# Shaping an antibody against ribosomal protein bS16

The target is small ribosomal subunit protein bS16 from Syntrophomonas wolfei subsp. wolfei: MATRIRLRRMGAKKSPFYRLVVADSRYPRDGRFIEELGYYNPSTTPATVKIDEEKALKWLASGAKPSDTARSLLQKQGIMARFAEIRK

The starting binder is an antibody Fv: VH: EVQLQESGPSLVKPSQTLSLTCSVTGDSIGYKHYNWIRKFPGNKLEYMGYILFYGFDYYNPSLESRISITRDTSKNQYYLQLNSVTTEDTATYFCARSDVQWTIDYWGQGTTLTVSS VL: QAVVTQESALTTSPGETVTLTCRSSTGEEIEYHSANWVQEKPDHLFTGLIGGTDDRGPGVPARFSGSLIGDKAALTITGAQTEDEAIYFCALQDTSVYVFGGGTKLTVL

Here is the predicted structure of the unmutated complex.
């Protein structure tokens, strides 16, 4: 089973934010998801980012593949670096 | 229809390990969370953790050092193990199913555990 | 740890509209939380009502609705019935596990 880490658009039309989610690769981008990892609001100053690091690391270890945007968020939070350390 | 039923001992001594079983009938295979939740004397609920039917598990950080949730898919059973119990672990324990995006929709009837010497 | 706060008790009458509320101590925006509402009737009979803040579970009567009001998650019962007398628990999840409130005892007289 192929799983992906994606951003899912949430919130009101004029006040959107995103949830970082794990989904089956066969699901539509904004459809059903398996798990919620965190949220991202680019419209705040500074941008709001909250990610459950332990949960994210466990999904990465299981083979979940982040999208380019999700990878960037995970990198900025240090999670990708910590994932590389765990794999040693 | 989906039914969940908890089973296990009603009395455990301090420092021992609690082991409970959740038996599930009528459920389809899919991305569902099988949760363990406990209700303390005084009507307080605590979410303990969950397992997906593929074996991915996640726990309340307050319990992480003592808790394990596992499964046997051939029996459609889910297991709670709680190590090093104290009298503060006296509670009614429930298993409950949730769809990953929606409600915690189906609950077992609960099983009461007393931790006492 | 976050503390989730609910009214301890509310009283309503058949046919009335009543709203139960649920808030977190963290001060984070409530829209970042996912709220679940569950009903407990005597002998530990739990039923899931609302998930994802506003999604009614299968078979749940339409008089139950979930929403956000100000800094709180809310459960509204439009046209309360005598069988709605129960304890209602809220659970909030932001990125981690759920945190349950203390429950609201609803009396329908």
């Amino acid at each position: 089973m192929a799983t992906r880490i994606r951003l899912r658009r949430m919130g009101a039309k004029k006040s959107p934010f995103y949830r970082l989610v794990v989904a089956d690769s066969r699901y539509p981008r904004d459809g059903r998801f398996i798990e919620e990892l965190g949220y991202y609001n680019p419209s705040t100053t500074p941008a709001t980012v909250k990610i459950d690091e332990e949960k994210a690391l466990k999904w990465l270890a299981s083979g979940a593949k982040p999208s380019d945007t999700a990878r960037s968020l995970l990198q900025k939070q240090g999670i990708m670096a910590r994932f590389a350390e765990i794999r040693k | 229809e989906v039914q969940l039923q908890e089973s296990g001992p009603s009395l455990v001594k301090p420092s021992q390990t609690l082991s409970l079983t959740c038996s599930v009938t009528g459920d389809s295979i899919g991305y569902k969370h099988y949760n363990w939740i406990r209700k303390f004397p005084g009507n307080k609920l605590e979410y303990m953790g969950y397992i997906l039917f593929y074996g991915f598990d996640y726990y309340n950080p307050s319990l992480e050092s003592r808790i394990s949730i596992t499964r046997d898919t051939s029996k459609n059973q889910y297991y709670l193990q709680l190590n090093s119990v104290t009298t503060e672990d006296t509670a009614t324990y429930f298993c409950a199913r949730s769809d990953v995006q929606w409600t915690i929709d189906y609950w077992g009837q609960g099983t009461t555990l007393t931790v006492s010497s | 740890q976050a503390v989730v706060t609910q009214e301890s008790a509310l009283t309503t009458s058949p046919g009335e509209t009543v709203t139960l509320t649920c808030r977190s101590s963290t001060g984070e925006e409530i829209e970042y939380h996912s709220a679940n509402w569950v009903q407990e009737k005597p002998d530990h009979l739990f039923t899931g009502l609302i998930g994802g803040t506003d999604d009614r579970g299968p078979g749940v009567p339409a008089r139950f609705s979930g929403s956000l009001i100000g800094d709180k998650a809310a459960l509204t019962i439009t046209g309360a019935q005598t069988e709605d007398e129960a304890i209602y628990f809220c659970a909030l999840q932001d990125t981690s596990v759920y945190v349950f409130g203390g429950g609201t005892k609803l009396t329908v007289l």

VH covers the target's Phe33, Ile34 and Glu35, along with a helix bearing Lys55, Lys58 and Trp59. VL meets strand residues including Phe17, Tyr39, Asn41 and Lys50. Binder residues are marked VH or VL, all others belong to the target, and numbering is sequential along each chain. Both the structures and the changes in binding are computed, not measured.

## The heavy-chain loops and CDR-L1

The first design puts lysine in place of VH Tyr54, a CDR-H2 residue resting against Met1. The edit is predicted to improve binding and becomes the running best. The lysine finds no lasting partner, so the benefit may be indirect: VH His33 gains a hydrogen bond to Glu35, and VH Phe53 settles against Trp59.

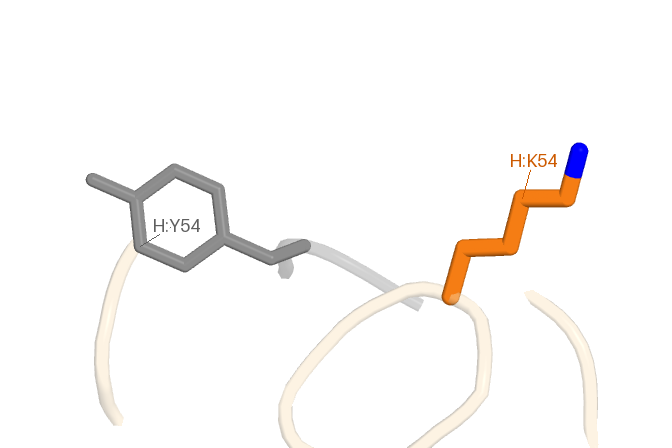
Lysine (orange) replaces VH Tyr54 (gray, overlaid), with no target residues (blue in other close-ups) near enough to draw. Here and below, any dashes link polar atoms that lie close in one sampled model; the text follows the consensus of the predictions, so the two can differ.

Next comes lysine in place of VH His33, which hydrogen-bonds to Glu35 from CDR-H1. Applied to the running best, it disfavors binding in the model. Lysine forms a salt bridge with Glu35, but CDR-H3 loses a salt bridge to Arg32 and a contact with Phe33, which may outweigh it.

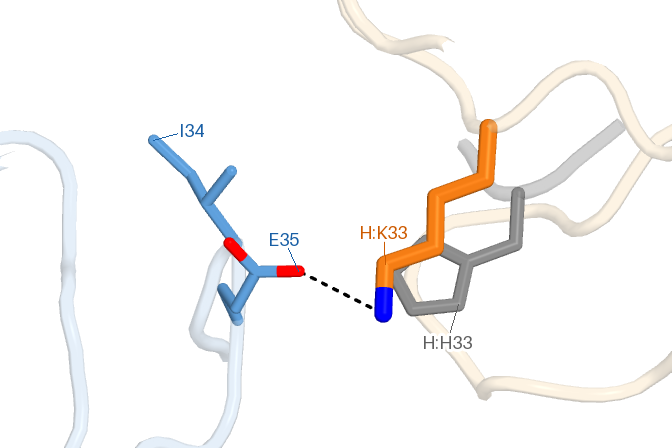
Lysine replaces VH His33 beside Ile34 and Glu35.

Two edits follow together: isoleucine in place of VH Tyr50, which hydrogen-bonds to Glu35 and Lys55, and tryptophan in place of VL Tyr32, which nestles among Phe17, Tyr39, Asn41 and Thr48. Judged against the running best, they confer greatly diminished predicted binding. Isoleucine holds nothing steadily, tryptophan lies against Gly38, Tyr39 and Lys50, and the binder shifts. Losing either tyrosine's hydrogen bonds could be responsible.

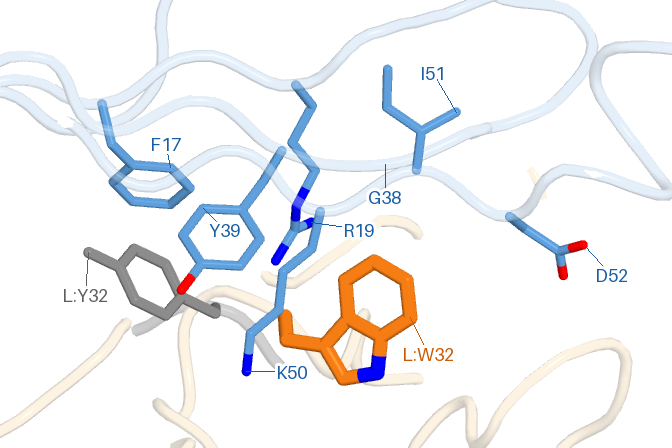
Tryptophan replaces VL Tyr32, shown with Phe17, Tyr39 and Lys50.

Another design has aspartate in place of VH Gln101, which touches Arg32 and Phe33 and hydrogen-bonds to the backbone of Gly31 and Phe33. Relative to the running best, this makes a poorer predicted binder. Aspartate keeps Phe33 and pairs with Arg8, apparently too little to repay the lost hydrogen bonds.

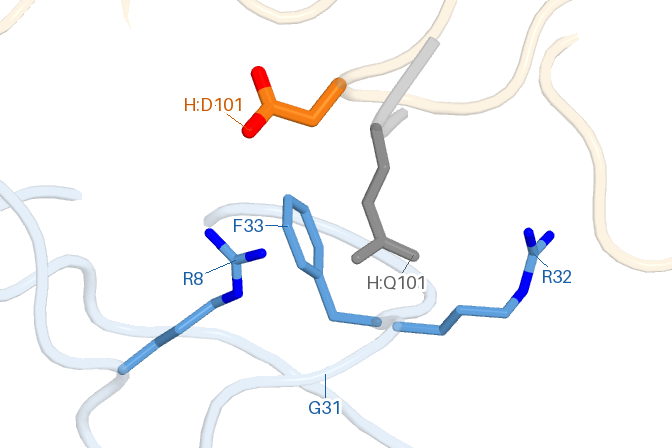
Aspartate replaces VH Gln101 near Arg8, Gly31, Arg32 and Phe33.

With leucine in place of VH Val100, which leans on Phe33, the binder's computed hold is about unchanged. The longer side chain only grazes Arg32 and Phe33, and valine stays.

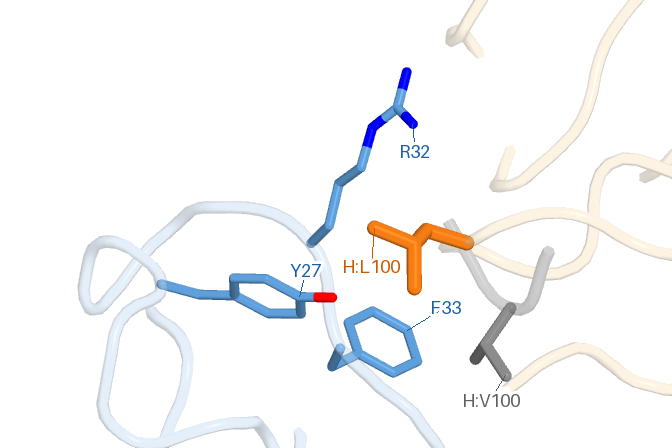
Leucine replaces VH Val100 (overlaid) near Tyr27, Arg32 and Phe33.

Isoleucine in place of VH Tyr50, the partner of Glu35 and Lys55, returns with tyrosine in place of VH Phe53, which contacts Trp59. The pair is predicted to yield a much looser binder. The new tyrosine lies on Ile34, isoleucine again has no stable partner, and VH His33 releases Glu35. Lost bonding around Glu35 is a plausible cause, though neither edit is isolated.

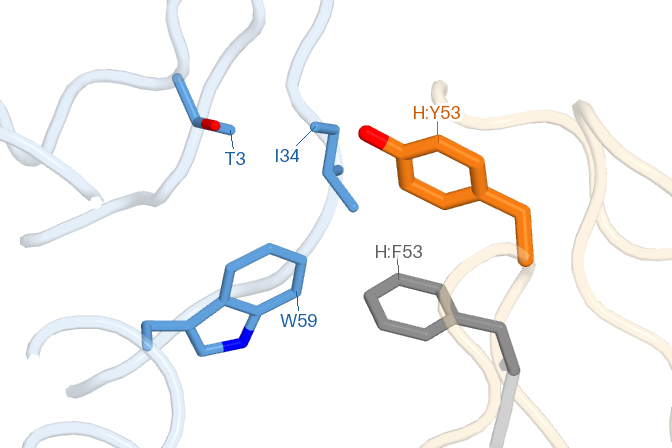
Tyrosine replaces VH Phe53 near Thr3, Ile34 and Trp59.

Proline in place of the same VH Tyr50 comes with aspartate in place of VL Ser34, which brushes Arg19. Together they sharply weaken predicted binding. The model cannot place this antibody reliably, so contacts offer no explanation.

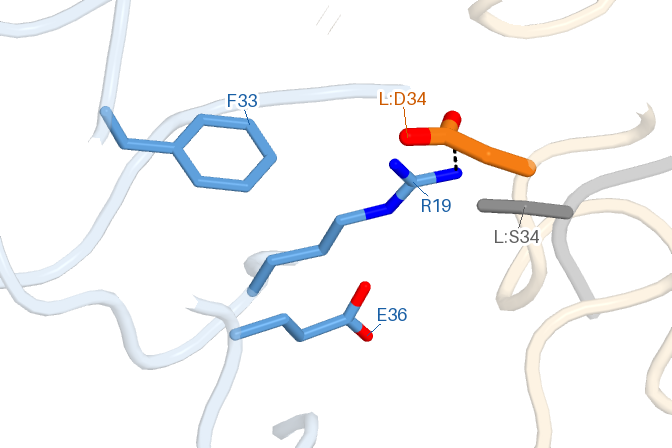
Aspartate replaces VL Ser34, shown with Arg19, Phe33 and Glu36.

## Around Arg32, Lys55 and Phe17

VH Asp99 forms a salt bridge with Arg32, and VL Ser96 hydrogen-bonds to Lys55. Applied to the running best, asparagine in place of the first and glycine in place of the second strongly disfavor computed binding. Neither replacement keeps a regular contact, suggesting that at least one of these polar links matters.

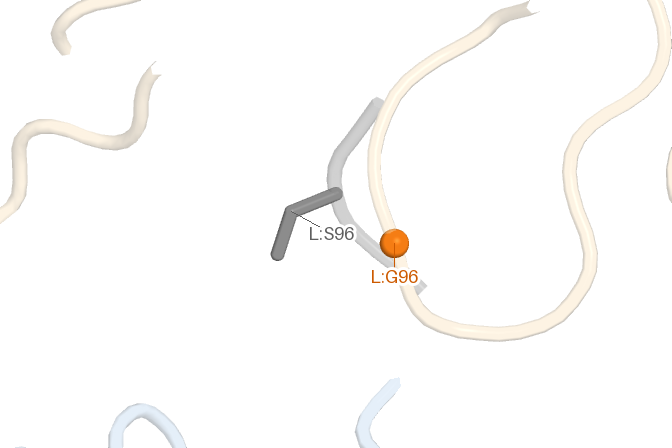
Glycine replaces VL Ser96 (overlaid), with no target residue close enough to draw.

Next is asparagine in place of VH Leu52, which sits against Ile34 and Trp59, with isoleucine in place of VL Glu31, which skims Phe17 and Arg19. The pair confers improved predicted binding, and both edits join the running best. Asparagine hydrogen-bonds to Glu35, while isoleucine gives Phe17 a nonpolar neighbor and bonds to Arg19 through its backbone. VH Tyr31 also regains Asp24 and Tyr27. Either edit could supply the gain.

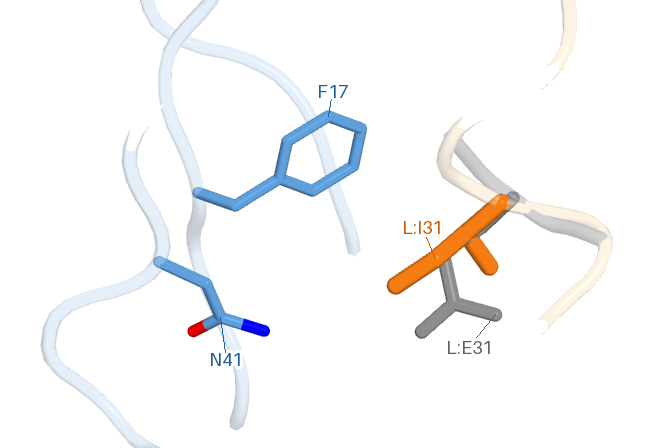
Isoleucine replaces VL Glu31 near Phe17 and Asn41.

Phenylalanine in place of VL Tyr32 removes the hydroxyl that bonds to Asn41. Relative to the running best, it makes a poorer binder in the model. The Phe17 contact and a backbone bond to Arg19 survive, but Tyr39, Asn41 and Thr48 are lost. The hydroxyl probably helps seat the whole ring.

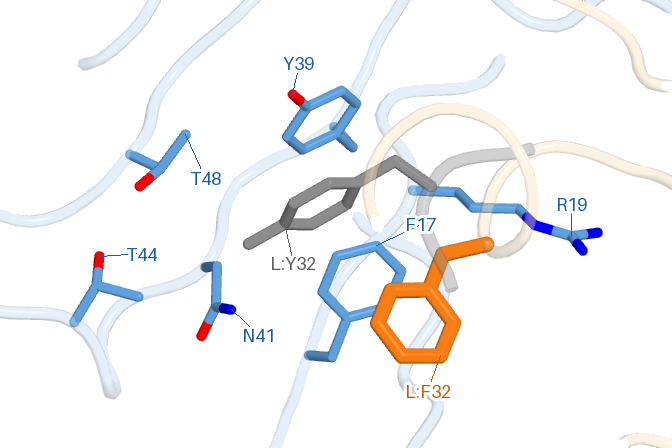
Phenylalanine replaces VL Tyr32, shown with Phe17, Tyr39, Asn41 and Thr48.

Leucine in place of VH Val100 returns, now that the valine rests on Ile34. The predicted hold is essentially unchanged, and valine stays. Leucine reaches Arg32, Phe33 and Ile34, but VL Ile31 leaves Phe17, perhaps cancelling any benefit.

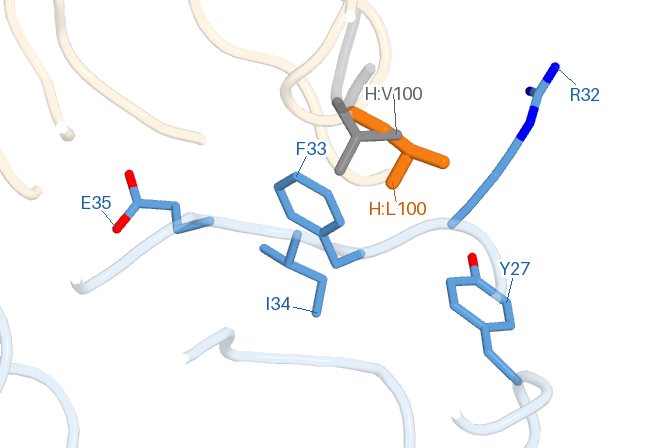
Leucine replaces VH Val100 beside Arg32, Phe33 and Ile34.

The same leucine edit is then paired with lysine in place of VL Gln93, a CDR-L3 residue with no consistent target contact. This yields a tighter predicted binder, and both edits carry forward. Leucine lies against Arg32, lysine just reaches Glu36, and VH Tyr58 gains a hydrogen bond to Trp59. Since leucine alone is neutral, the lysine likely matters, by itself or with leucine, perhaps through attraction to acidic Glu36.

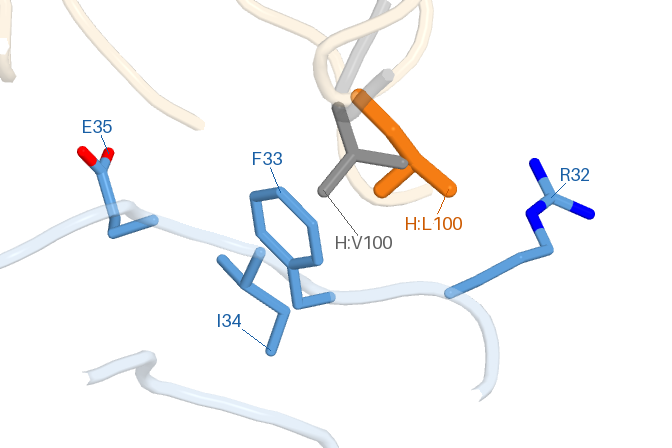
Leucine replaces VH Val100 in the paired design, near Arg32, Phe33 and Ile34.

Tyrosine in place of VH Asn52 and arginine in place of VL Ser96 change hydrogen-bond partners of Glu35 and Lys55, respectively. The combination weakens modelled binding. Tyrosine covers Ile34 and Trp59, and arginine forms salt bridges with Asp52 and Glu54. These apparently fail to offset losing both original bonds and VH Tyr31's contacts with Asp24 and Tyr27.

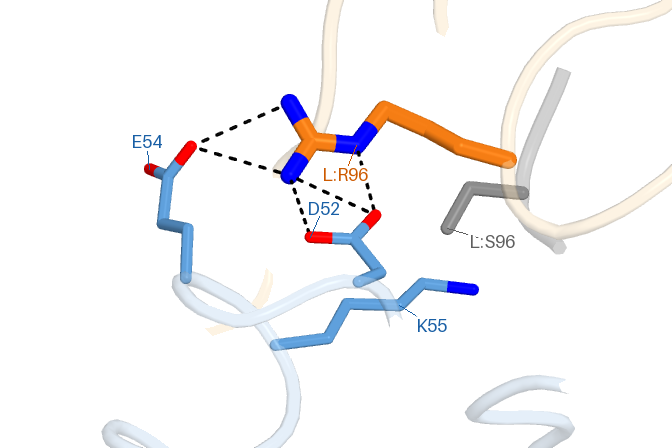
Arginine replaces VL Ser96 near Asp52, Glu54 and Lys55.

## The Glu35 strand and the helix

Aspartate in place of VH Gln101, which now contacts only Phe33, comes with proline in place of VL Glu29, which has no fixed partner. Applied to the running best, the pair is binding-neutral in the model and is not kept. The aspartate residue hydrogen-bonds to the backbone from Phe33 to Glu36, but losses elsewhere, including VL Glu28's salt bridge to Lys50, may balance that.

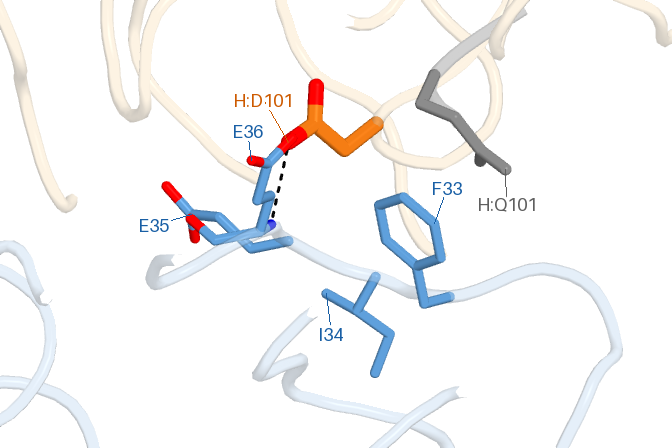
Aspartate replaces VH Gln101 in the paired design, along Phe33 to Glu36.

Aspartate in place of VH Gln101 is then tried alone. Judged against the running best, it confers no clear change in predicted binding, despite making the same backbone bonds, and glutamine stays. The earlier penalty may be absent because glutamine no longer has bonds to Gly31 and Phe33 to lose.

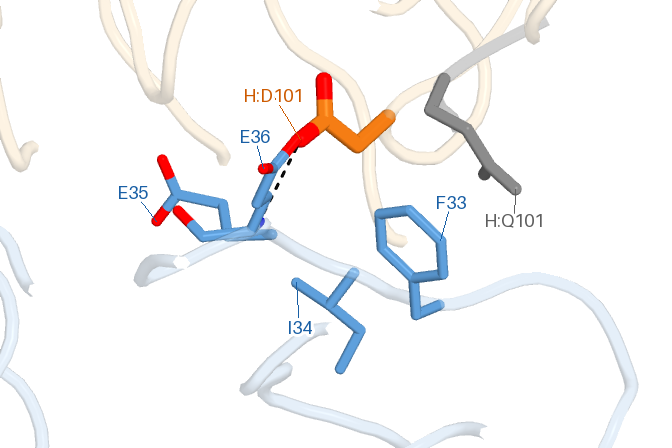
Aspartate alone replaces VH Gln101, along Phe33 to Glu36.

Serine in place of VH Tyr58 shortens a residue that lies along Lys55 and hydrogen-bonds to Trp59. It makes a poorer predicted binder than the running best. Serine keeps neither contact, and the bonds from VH Asn52 to Glu35 and VL Ser96 to Lys55 vanish too, suggesting that the ring supports its neighbors.

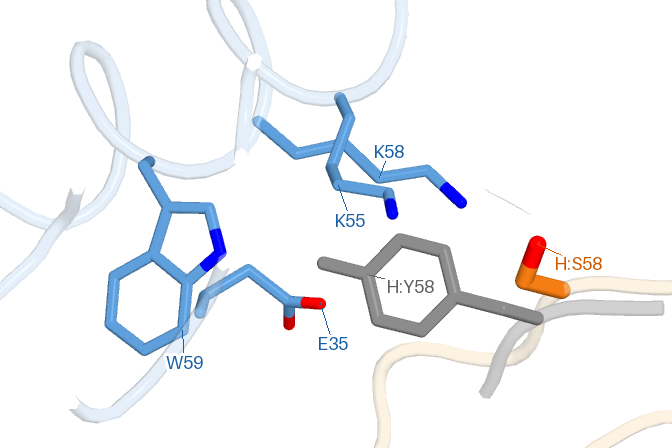
Serine replaces VH Tyr58, shown with Glu35, Lys55, Lys58 and Trp59.

Leucine in place of that same VH Tyr58 accompanies arginine in place of VH Phe56, which covers Lys58, Trp59 and Ser62. In this design the computed hold is far weaker, and no trustworthy binding arrangement emerges. Removing two rings and adding positive charge beside a lysine-rich helix is a possible reason, without contacts to confirm it.

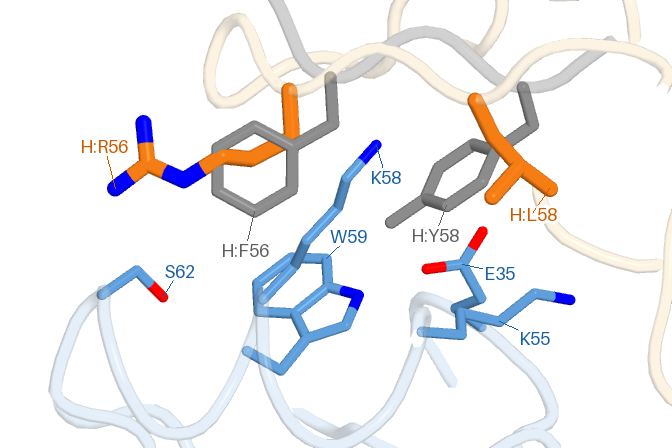
Arginine replaces VH Phe56 and leucine replaces VH Tyr58, shown with Lys55, Lys58, Trp59 and Ser62.

Glutamate in place of VH Tyr50, the link between Glu35 and Lys55, is expected to yield a looser binder. It sets a negative charge beside Glu35, which loses its bonds to VH His33 and VH Asn52. Repulsion probably compounds the loss of the tyrosine's hydrogen bonds.

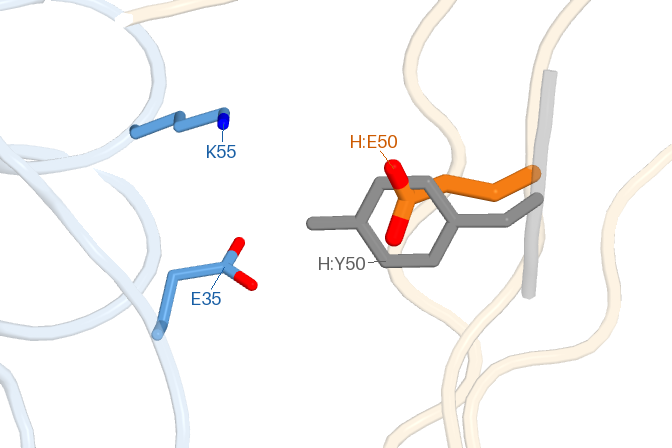
Glutamate replaces VH Tyr50 near Glu35 and Lys55.

## The whole interface

The best design overall is: VH: EVQLQESGPSLVKPSQTLSLTCSVTGDSIGYKHYNWIRKFPGNKLEYMGYINFKGFDYYNPSLESRISITRDTSKNQYYLQLNSVTTEDTATYFCARSDLQWTIDYWGQGTTLTVSS VL: QAVVTQESALTTSPGETVTLTCRSSTGEEIIYHSANWVQEKPDHLFTGLIGGTDDRGPGVPARFSGSLIGDKAALTITGAQTEDEAIYFCALKDTSVYVFGGGTKLTVL

It carries asparagine in place of VH Leu52, lysine in place of VH Tyr54, leucine in place of VH Val100, isoleucine in place of VL Glu31 and lysine in place of VL Gln93. Its predicted binding is far better than the start's, with a confidently modelled interface.

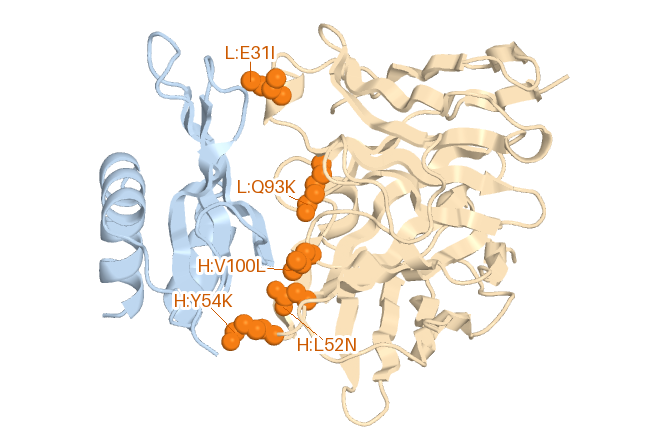
The final complex shows the target in pale blue, the binder in pale orange and the changed side chains as orange spheres.

The predictions favor surrounding Glu35 with neutral hydrogen-bond donors: VH His33, VH Tyr50 and VH Asn52. They favor aromatic rings against the helix, at VH Tyr58 and probably VH Phe56, and a ring with a hydroxyl at VL Tyr32 to reach Asn41. Paired edits give more tentative support to nonpolar VL Ile31 beside Phe17, basic VL Lys93 near Glu36 and small, polar VL Ser96 beside Lys55. VH position 100 accepts valine or leucine, while tolerance for aspartate at VH position 101 depends on its surroundings.

The predictions disfavor swapping VH His33 for lysine, replacing VH Tyr50, shrinking VH Tyr58, dropping the VL Tyr32 hydroxyl, or removing VH Asp99 and VL Ser96 together. On this modelled surface, a new salt bridge is a poor trade for established hydrogen bonds.